# Editing a minibinder against a doublecortin domain-containing protein

The target is a eukaryotic doublecortin domain-containing protein.

Target sequence: MTCAPKKCGPGGPQIFKTGTEQPPACYFWNIGEKNCDAVKVLIKPSLFRKWDQLLTHLAKSCDGCGSGVRALYSPQGKQYKDLSELTNGLDVVVVPTGCMFEKKKLPVKLSSKLGLPSDY

Starting binder sequence: LMMIRMMISMLDMMIQRIERRYNRGELSYAEAMMMVTILSMMLMMLRRMERRLERRENGEPEEEDHQ

Folding the sequences together gives this model.
Amino acid sequence: MTCAPKKCGPGGPQIFKTGTEQPPACYFWNIGEKNCDAVKVLIKPSLFRKWDQLLTHLAKSCDGCGSGVRALYSPQGKQYKDLSELTNGLDVVVVPTGCMFEKKKLPVKLSSKLGLPSDY
Amino acid sequence: LMMIRMMISMLDMMIQRIERRYNRGELSYAEAMMMVTILSMMLMMLRRMERRLERRENGEPEEEDHQ
């Protein structure tokens, strides 16, 4: 009676907006570009409902991927195939059409970040 | 539509196997790249066909750039 937890409209500014769904942010690295920087993408469920939608977005967002994105790999060589596999902070290797995944030829900034051996 | 999805899955698996063989030193770069390039073109075409058919089933207009 005296405590009225139900507040509609103009109550406190943030109380009911804290249903804090933070989509995972992943960092995408074009394997076809030796010196590329990461492209940060928020994996919003409203934007990426199908795997193909993510690949199409990355083809537009990553330099040198105009021919399309064929596959996404972990730096260790596991191919990602589902949006559920993409967690916050993940580094993802983008393989455009016309390229192969080569574990020892990752972009140098990625291999340096992760301390991985590189033939570059 | 189901047939196309099965073909896409098969091509994706074939490409992965070729990449693995190359990374293990079992294939030359030229051999692996040739096979992957051919299969990737087929994969791209099948993915475009899949998208077109899915839009039909959802009742969306067909809008394709052929450039």

Every structure here, and every verdict on whether an edit strengthens, weakens or preserves binding, comes from computation rather than measurement.

## Step 1. S40D

Ser40, on the binder's second helix, only grazes the target's Arg70 and Thr97. With aspartate in its place, predicted affinity rises sharply, and this design becomes the parent, the best so far and the base for further edits.

Asp40 rests against both residues and hydrogen bonds to the backbone of target Gly98, while binder Asn23 gains contact with target Lys103. The slightly larger side chain probably fills space that serine leaves empty.

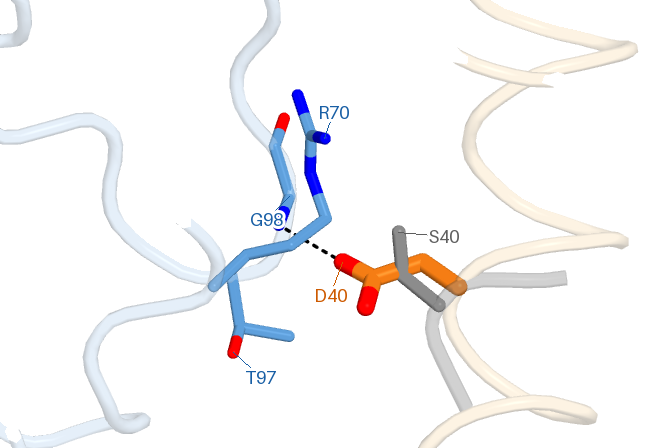
S40D beside target Arg70, Thr97 and Gly98, with the old side chain in gray, the new one in orange and the target's residues in blue. These views use one predicted model apiece and draw its polar contacts as dashes; the text counts only contacts that most of the models share.

## Step 2. D12N

On the binder's first helix, Asp12 forms a hydrogen bond with target Gln79 and a salt bridge with target Lys81. Asparagine here is predicted to be harmful, so the parent stays.

Asn12 has a similar shape but no charge, and hardly reaches Gln79. Losing both interactions with nothing in return may explain the drop. A distant salt bridge, from binder Arg51 to target Asp52, also disappears.

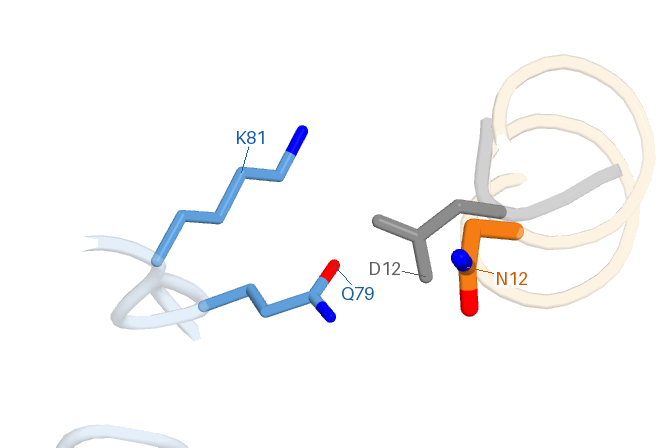
D12N, shown with target Gln79 and Lys81.

## Step 3. E19I

Glu19, on the binder's first helix, pairs its charge with target Arg70. It also hydrogen bonds to the target's Tyr73 and Phe101 backbone, and lies against Met100 and Phe101. By the model, the isoleucine variant is far less likely to bind, and it is discarded.

No reliable bound arrangement emerges. Isoleucine's hydrocarbon side chain can make none of those polar bonds, which is the likely cause.

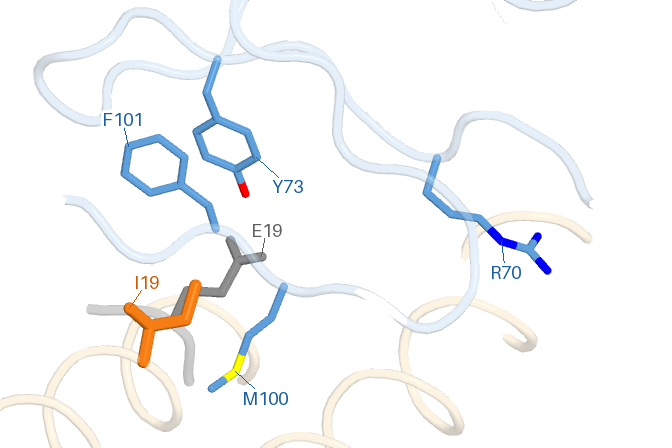
E19I among target Arg70, Tyr73, Met100 and Phe101.

## Step 4. Q16E

Gln16, on the binder's first helix, touches target Gln79 and hydrogen bonds to it. Glutamate is predicted to destabilize the complex greatly, and Gln16 is retained.

The model cannot place this variant with confidence. Turning an amide into a carboxylate removes a hydrogen bond donor and adds negative charge between the binder's Asp12 and Glu19. Either effect could be responsible.

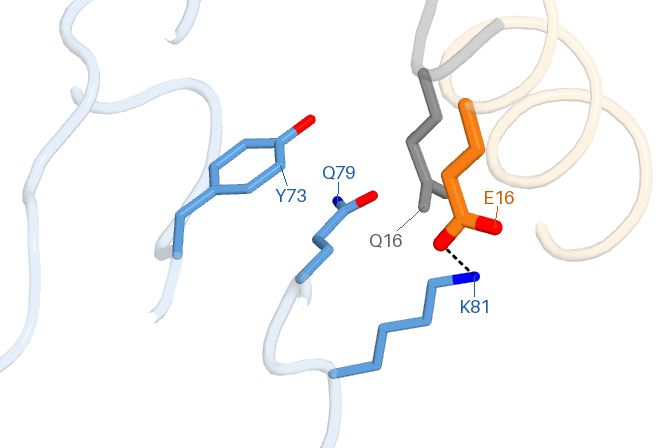
Q16E near target Tyr73, Gln79 and Lys81.

## Step 5. Y29R

Tyr29, on the binder's second helix, leans on target Met100 and Glu102. The change to arginine is predicted to be beneficial, and it joins S40D in the parent.

Arg29 forms a salt bridge with Glu102, though it also sits near the positive charge of target Lys105. The attraction appears to outweigh both this repulsion and the loss of the aromatic ring.

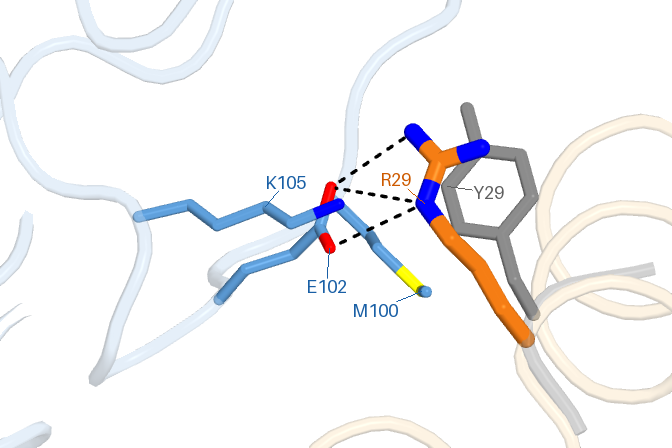
Y29R with target Met100, Glu102 and Lys105.

## Step 6. D12Y

In the current parent, binder Asp12 hydrogen bonds to target Gln79. Tyrosine is predicted to be about neutral and is not carried forward.

Tyr12 instead lies against target Arg70 and hydrogen bonds to its backbone. Binder Arg47 gives up its own bond to that backbone and gains a salt bridge with target Asp52, while binder Glu19 loses its packing against target Tyr73. Gains and losses seem to cancel: unlike asparagine, tyrosine offers new contacts for those it removes.

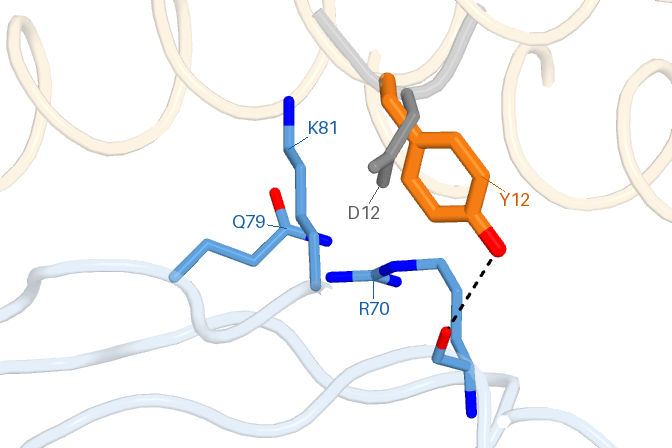
D12Y alongside target Arg70, Gln79 and Lys81.

## Step 7. E19W

This edit puts tryptophan in place of binder Glu19, which bonds with the target's Arg70, Tyr73 and Phe101 backbone and touches Met100. Predicted affinity falls steeply, leaving the parent unchanged.

The variant has no dependable modelled position on the target. A large ring offers plenty of surface, but it probably neither fits here nor replaces the hydrogen bond acceptors of a carboxylate.

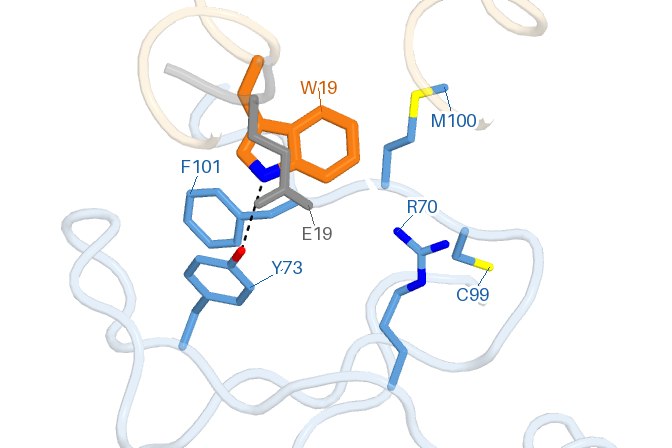
E19W amid target Arg70, Tyr73, Cys99, Met100 and Phe101.

## Step 8. I15K

Ile15, on the binder's first helix, sits against target Arg70. Lysine is predicted to be strongly deleterious and is dropped.

The model settles on no convincing complex. A plausible reading is that lysine removes a nonpolar contact and brings a positive charge up to the already positive Arg70.

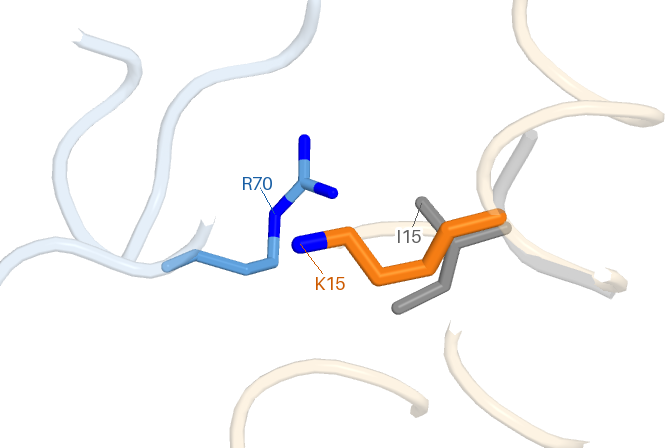
I15K beside target Arg70, with the variant laid onto the parent's pose.

## Step 9. E19R

Arginine reverses the charge of binder Glu19, the partner of target Arg70, Tyr73, Met100 and Phe101. The model finds this design much less likely to bind, so glutamate stays.

Its placement on the target is uncertain, but a salt bridge with Arg70 would presumably turn into repulsion. Together with isoleucine and tryptophan, this suggests that the site depends on an acidic group that accepts hydrogen bonds.

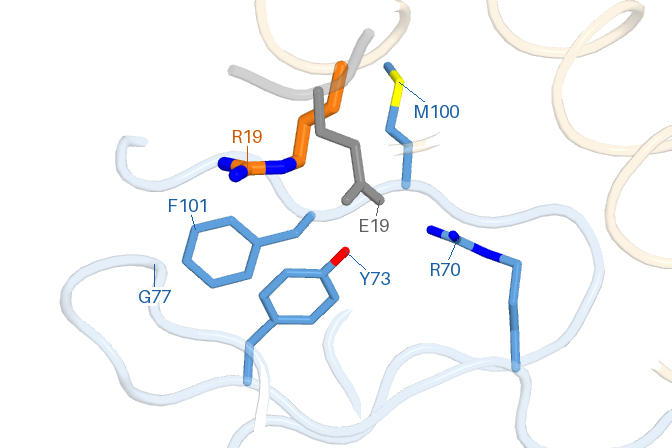
E19R with target Arg70, Tyr73, Gly77, Met100 and Phe101.

## Step 10. A32I

Ala32, on the binder's second helix, is in contact with target Met100. Isoleucine is predicted to be very harmful, and the parent keeps alanine.

No trustworthy binding geometry results. Although isoleucine and methionine are chemically compatible, there may be little room beyond a methyl group here, so a branched side chain could hold the two surfaces apart.

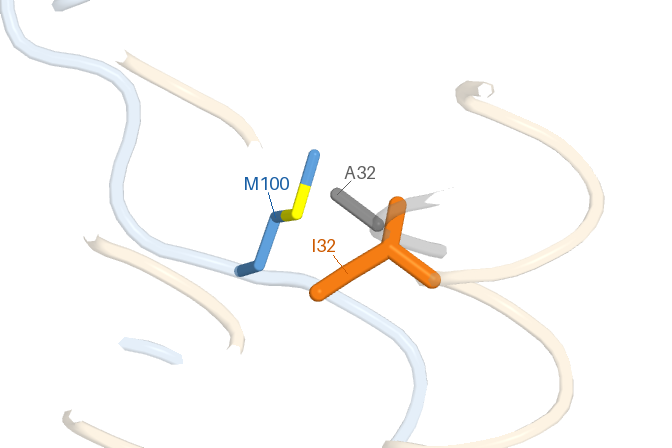
A32I next to target Met100.

## Step 11. I15L

Binder Ile15, which rests on target Arg70, is exchanged for its isomer leucine. Predicted affinity falls a long way, and the edit is rejected.

Leu15 still touches Arg70, but binder Asp40 and Leu43 no longer pack against that residue, and binder Asp12 loses its hydrogen bond to target Gln79. Moving a branch point by one carbon seems enough to disturb the neighbouring contacts, even with size and polarity conserved.

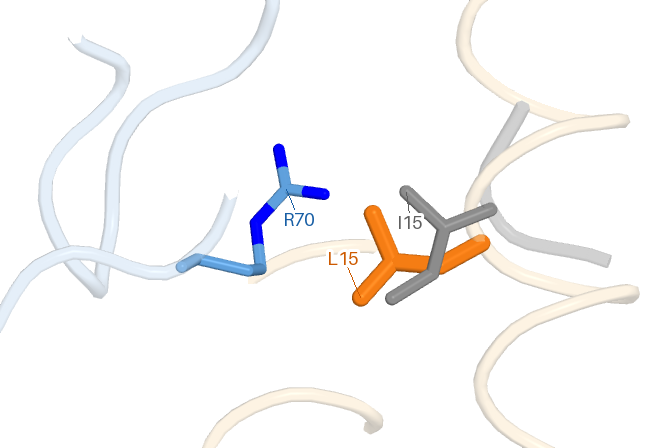
I15L against target Arg70.

## Step 12. E50R

Glu50, on the binder's second helix, has no lasting contact with the target. Arginine here is predicted to stabilize the complex, and the parent becomes Y29R/S40D/E50R.

Arg50 makes a salt bridge with target Asp52. The gain probably comes from facing an acidic residue with an opposite charge in place of a like one, which draws an unused position into the interface.

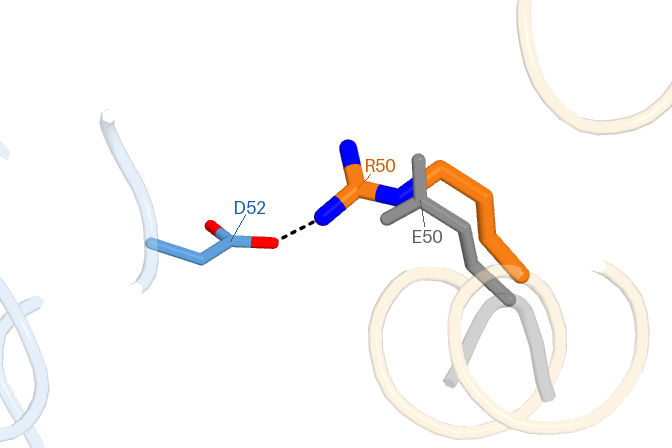
E50R and target Asp52.

## Step 13. I15W

Tryptophan replaces binder Ile15 at its contact with target Arg70. By the model, binding becomes far less likely, and Ile15 remains.

The variant cannot be positioned reliably, perhaps because the ring is too bulky. Lysine, leucine and tryptophan differ widely yet all fare badly, which points to a need for isoleucine's particular shape.

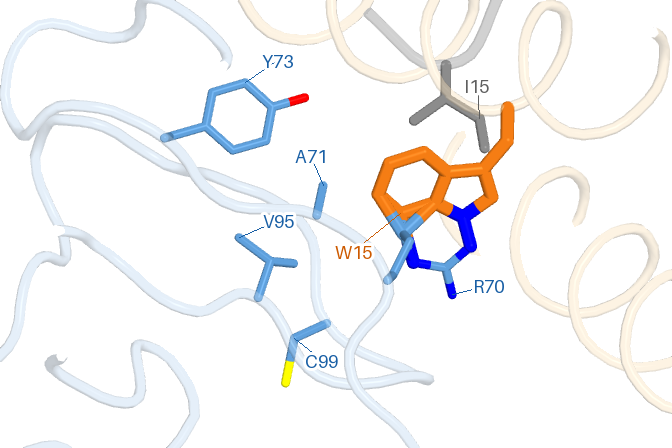
I15W among target Arg70, Ala71, Tyr73, Val95 and Cys99.

## Step 14. R29A

Binder Arg29 lies along target Glu102 and forms a salt bridge with it, close to target Lys105. Trimming it to alanine is predicted to be deleterious, so the parent stands.

Ala29 only brushes target Met100. Any repulsion from Lys105 is gone, but so is the salt bridge, supporting the idea that arginine gains more than it costs.

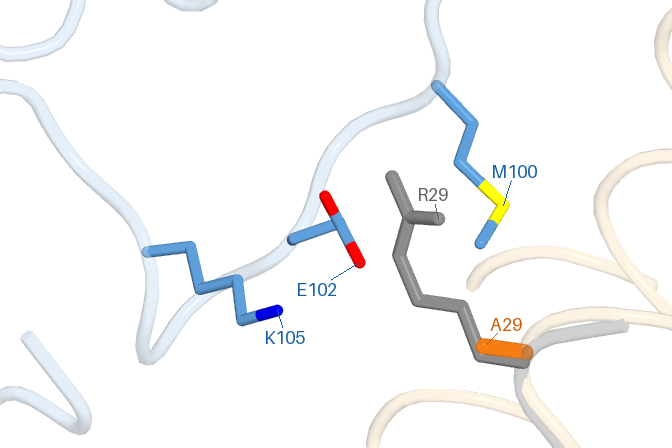
R29A near target Met100, Glu102 and Lys105.

## Step 15. R29E

Binder Arg29, paired with target Glu102 and near target Lys105, now takes the opposite charge. The edit is predicted to destabilize the complex severely and is not kept.

The model gives no clear bound structure. Glutamate could in principle pair with Lys105, but repulsion from Glu102 appears to dominate. That would explain why reversing the charge costs more than removing it.

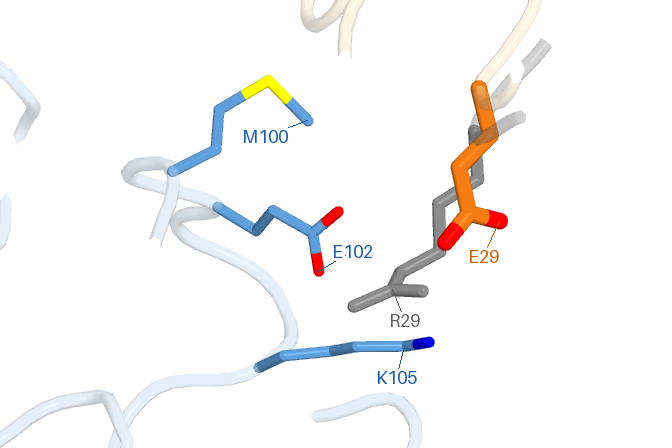
R29E, drawn with target Met100, Glu102 and Lys105.

## Step 16. D40W

In this parent, binder Asp40 touches target Arg70 and Thr97, with a salt bridge to Arg70 and a hydrogen bond to the target's Gly98 backbone. With tryptophan, predicted affinity falls heavily, and aspartate is retained.

Trp40 keeps only the packing against Arg70. Binder Met33 gains contact with target Cys99, but the binder's Asp12, Ile15 and Val36 lose interactions with target Gln79, Arg70 and Met100, respectively. Such scattered losses suggest that the ring pushes the binder out of position.

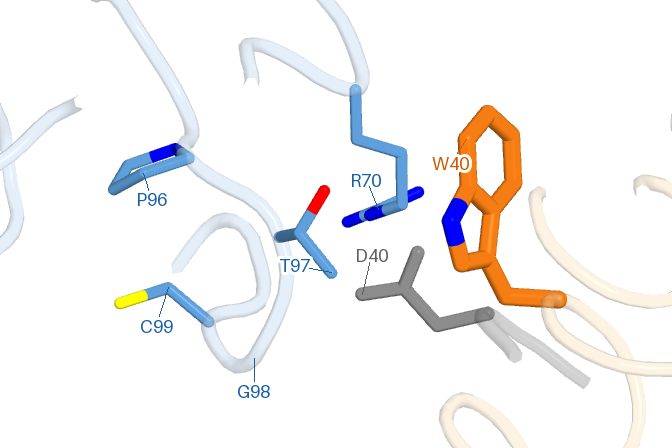
D40W beside target Arg70, Pro96, Thr97, Gly98 and Cys99.

## Step 17. L43Q

Leu43, on the binder's second helix, presses against target Arg70. Glutamine makes the design less likely to bind, by the model, and is set aside.

Gln43 scarcely meets Arg70, and binder Arg29 loses its packing against target Glu102. Arginine has a hydrocarbon stem and a flat face as well as a charge, and leucine probably covers such surfaces better than a polar amide does.

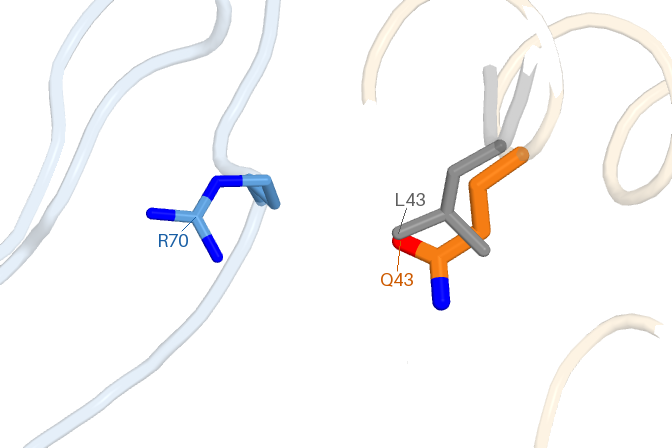
L43Q next to target Arg70.

## Step 18. D40V

Valine replaces binder Asp40, which contacts target Arg70, Thr97 and the Gly98 backbone. The edit is predicted to be roughly harmless, but without a clear gain the parent stays.

Val40 still fits against Arg70 and Thr97, with neither the salt bridge nor the hydrogen bond. Since serine and tryptophan both fare much worse than aspartate, a compact fit probably matters more here than charge. Binder Asp12 also loses its bonds to target Gln79 and Lys81, and binder Ile15 its contact with Arg70. The contacts do not explain why these losses cost so little.

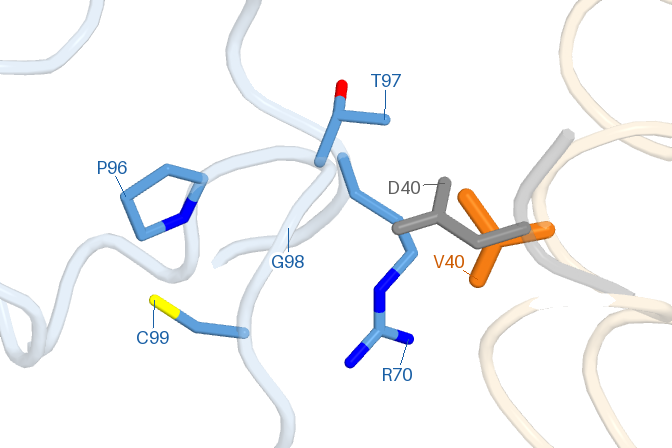
D40V with target Arg70, Pro96, Thr97, Gly98 and Cys99.

## What the target wants from a binder

The best design overall is Y29R/S40D/E50R. Its interface is modelled with confidence, and it is predicted to be far more likely to bind than the starting design.

Final binder sequence: LMMIRMMISMLDMMIQRIERRYNRGELSRAEAMMMVTILDMMLMMLRRMRRRLERRENGEPEEEDHQ

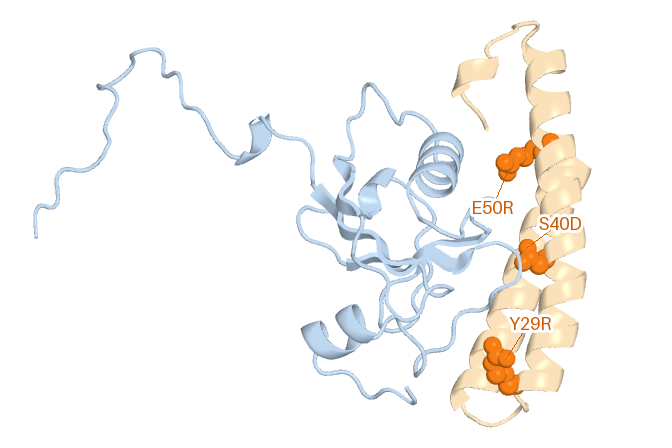
The whole final complex, with the target in pale blue, the binder in pale orange and the side chains that differ from the start as orange spheres.

The predictions favor a binder that surrounds target Arg70. On the binder, that means glutamate at 19, which also bonds to target Tyr73 and the Phe101 backbone, isoleucine at 15, nonpolar leucine at 43, and a compact aspartate or valine at 40.

Around this centre, they favor a small alanine at binder position 32 against target Met100, and a neutral glutamine at 16 facing target Gln79. Arginines at binder positions 29 and 50 complement target Glu102 and Asp52. Binder position 12 accepts aspartate or tyrosine more readily than asparagine. The binder's Tyr22, Asn23, Met33, Val36 and Arg47 also contact the target, though no edit tests them.

The predictions argue against added bulk at binder positions 15 and 32, a large ring at 40, loss of the acid at 19, negative charge at 16 or 29, and a polar amide at 43. At position 15, even leucine is disfavored.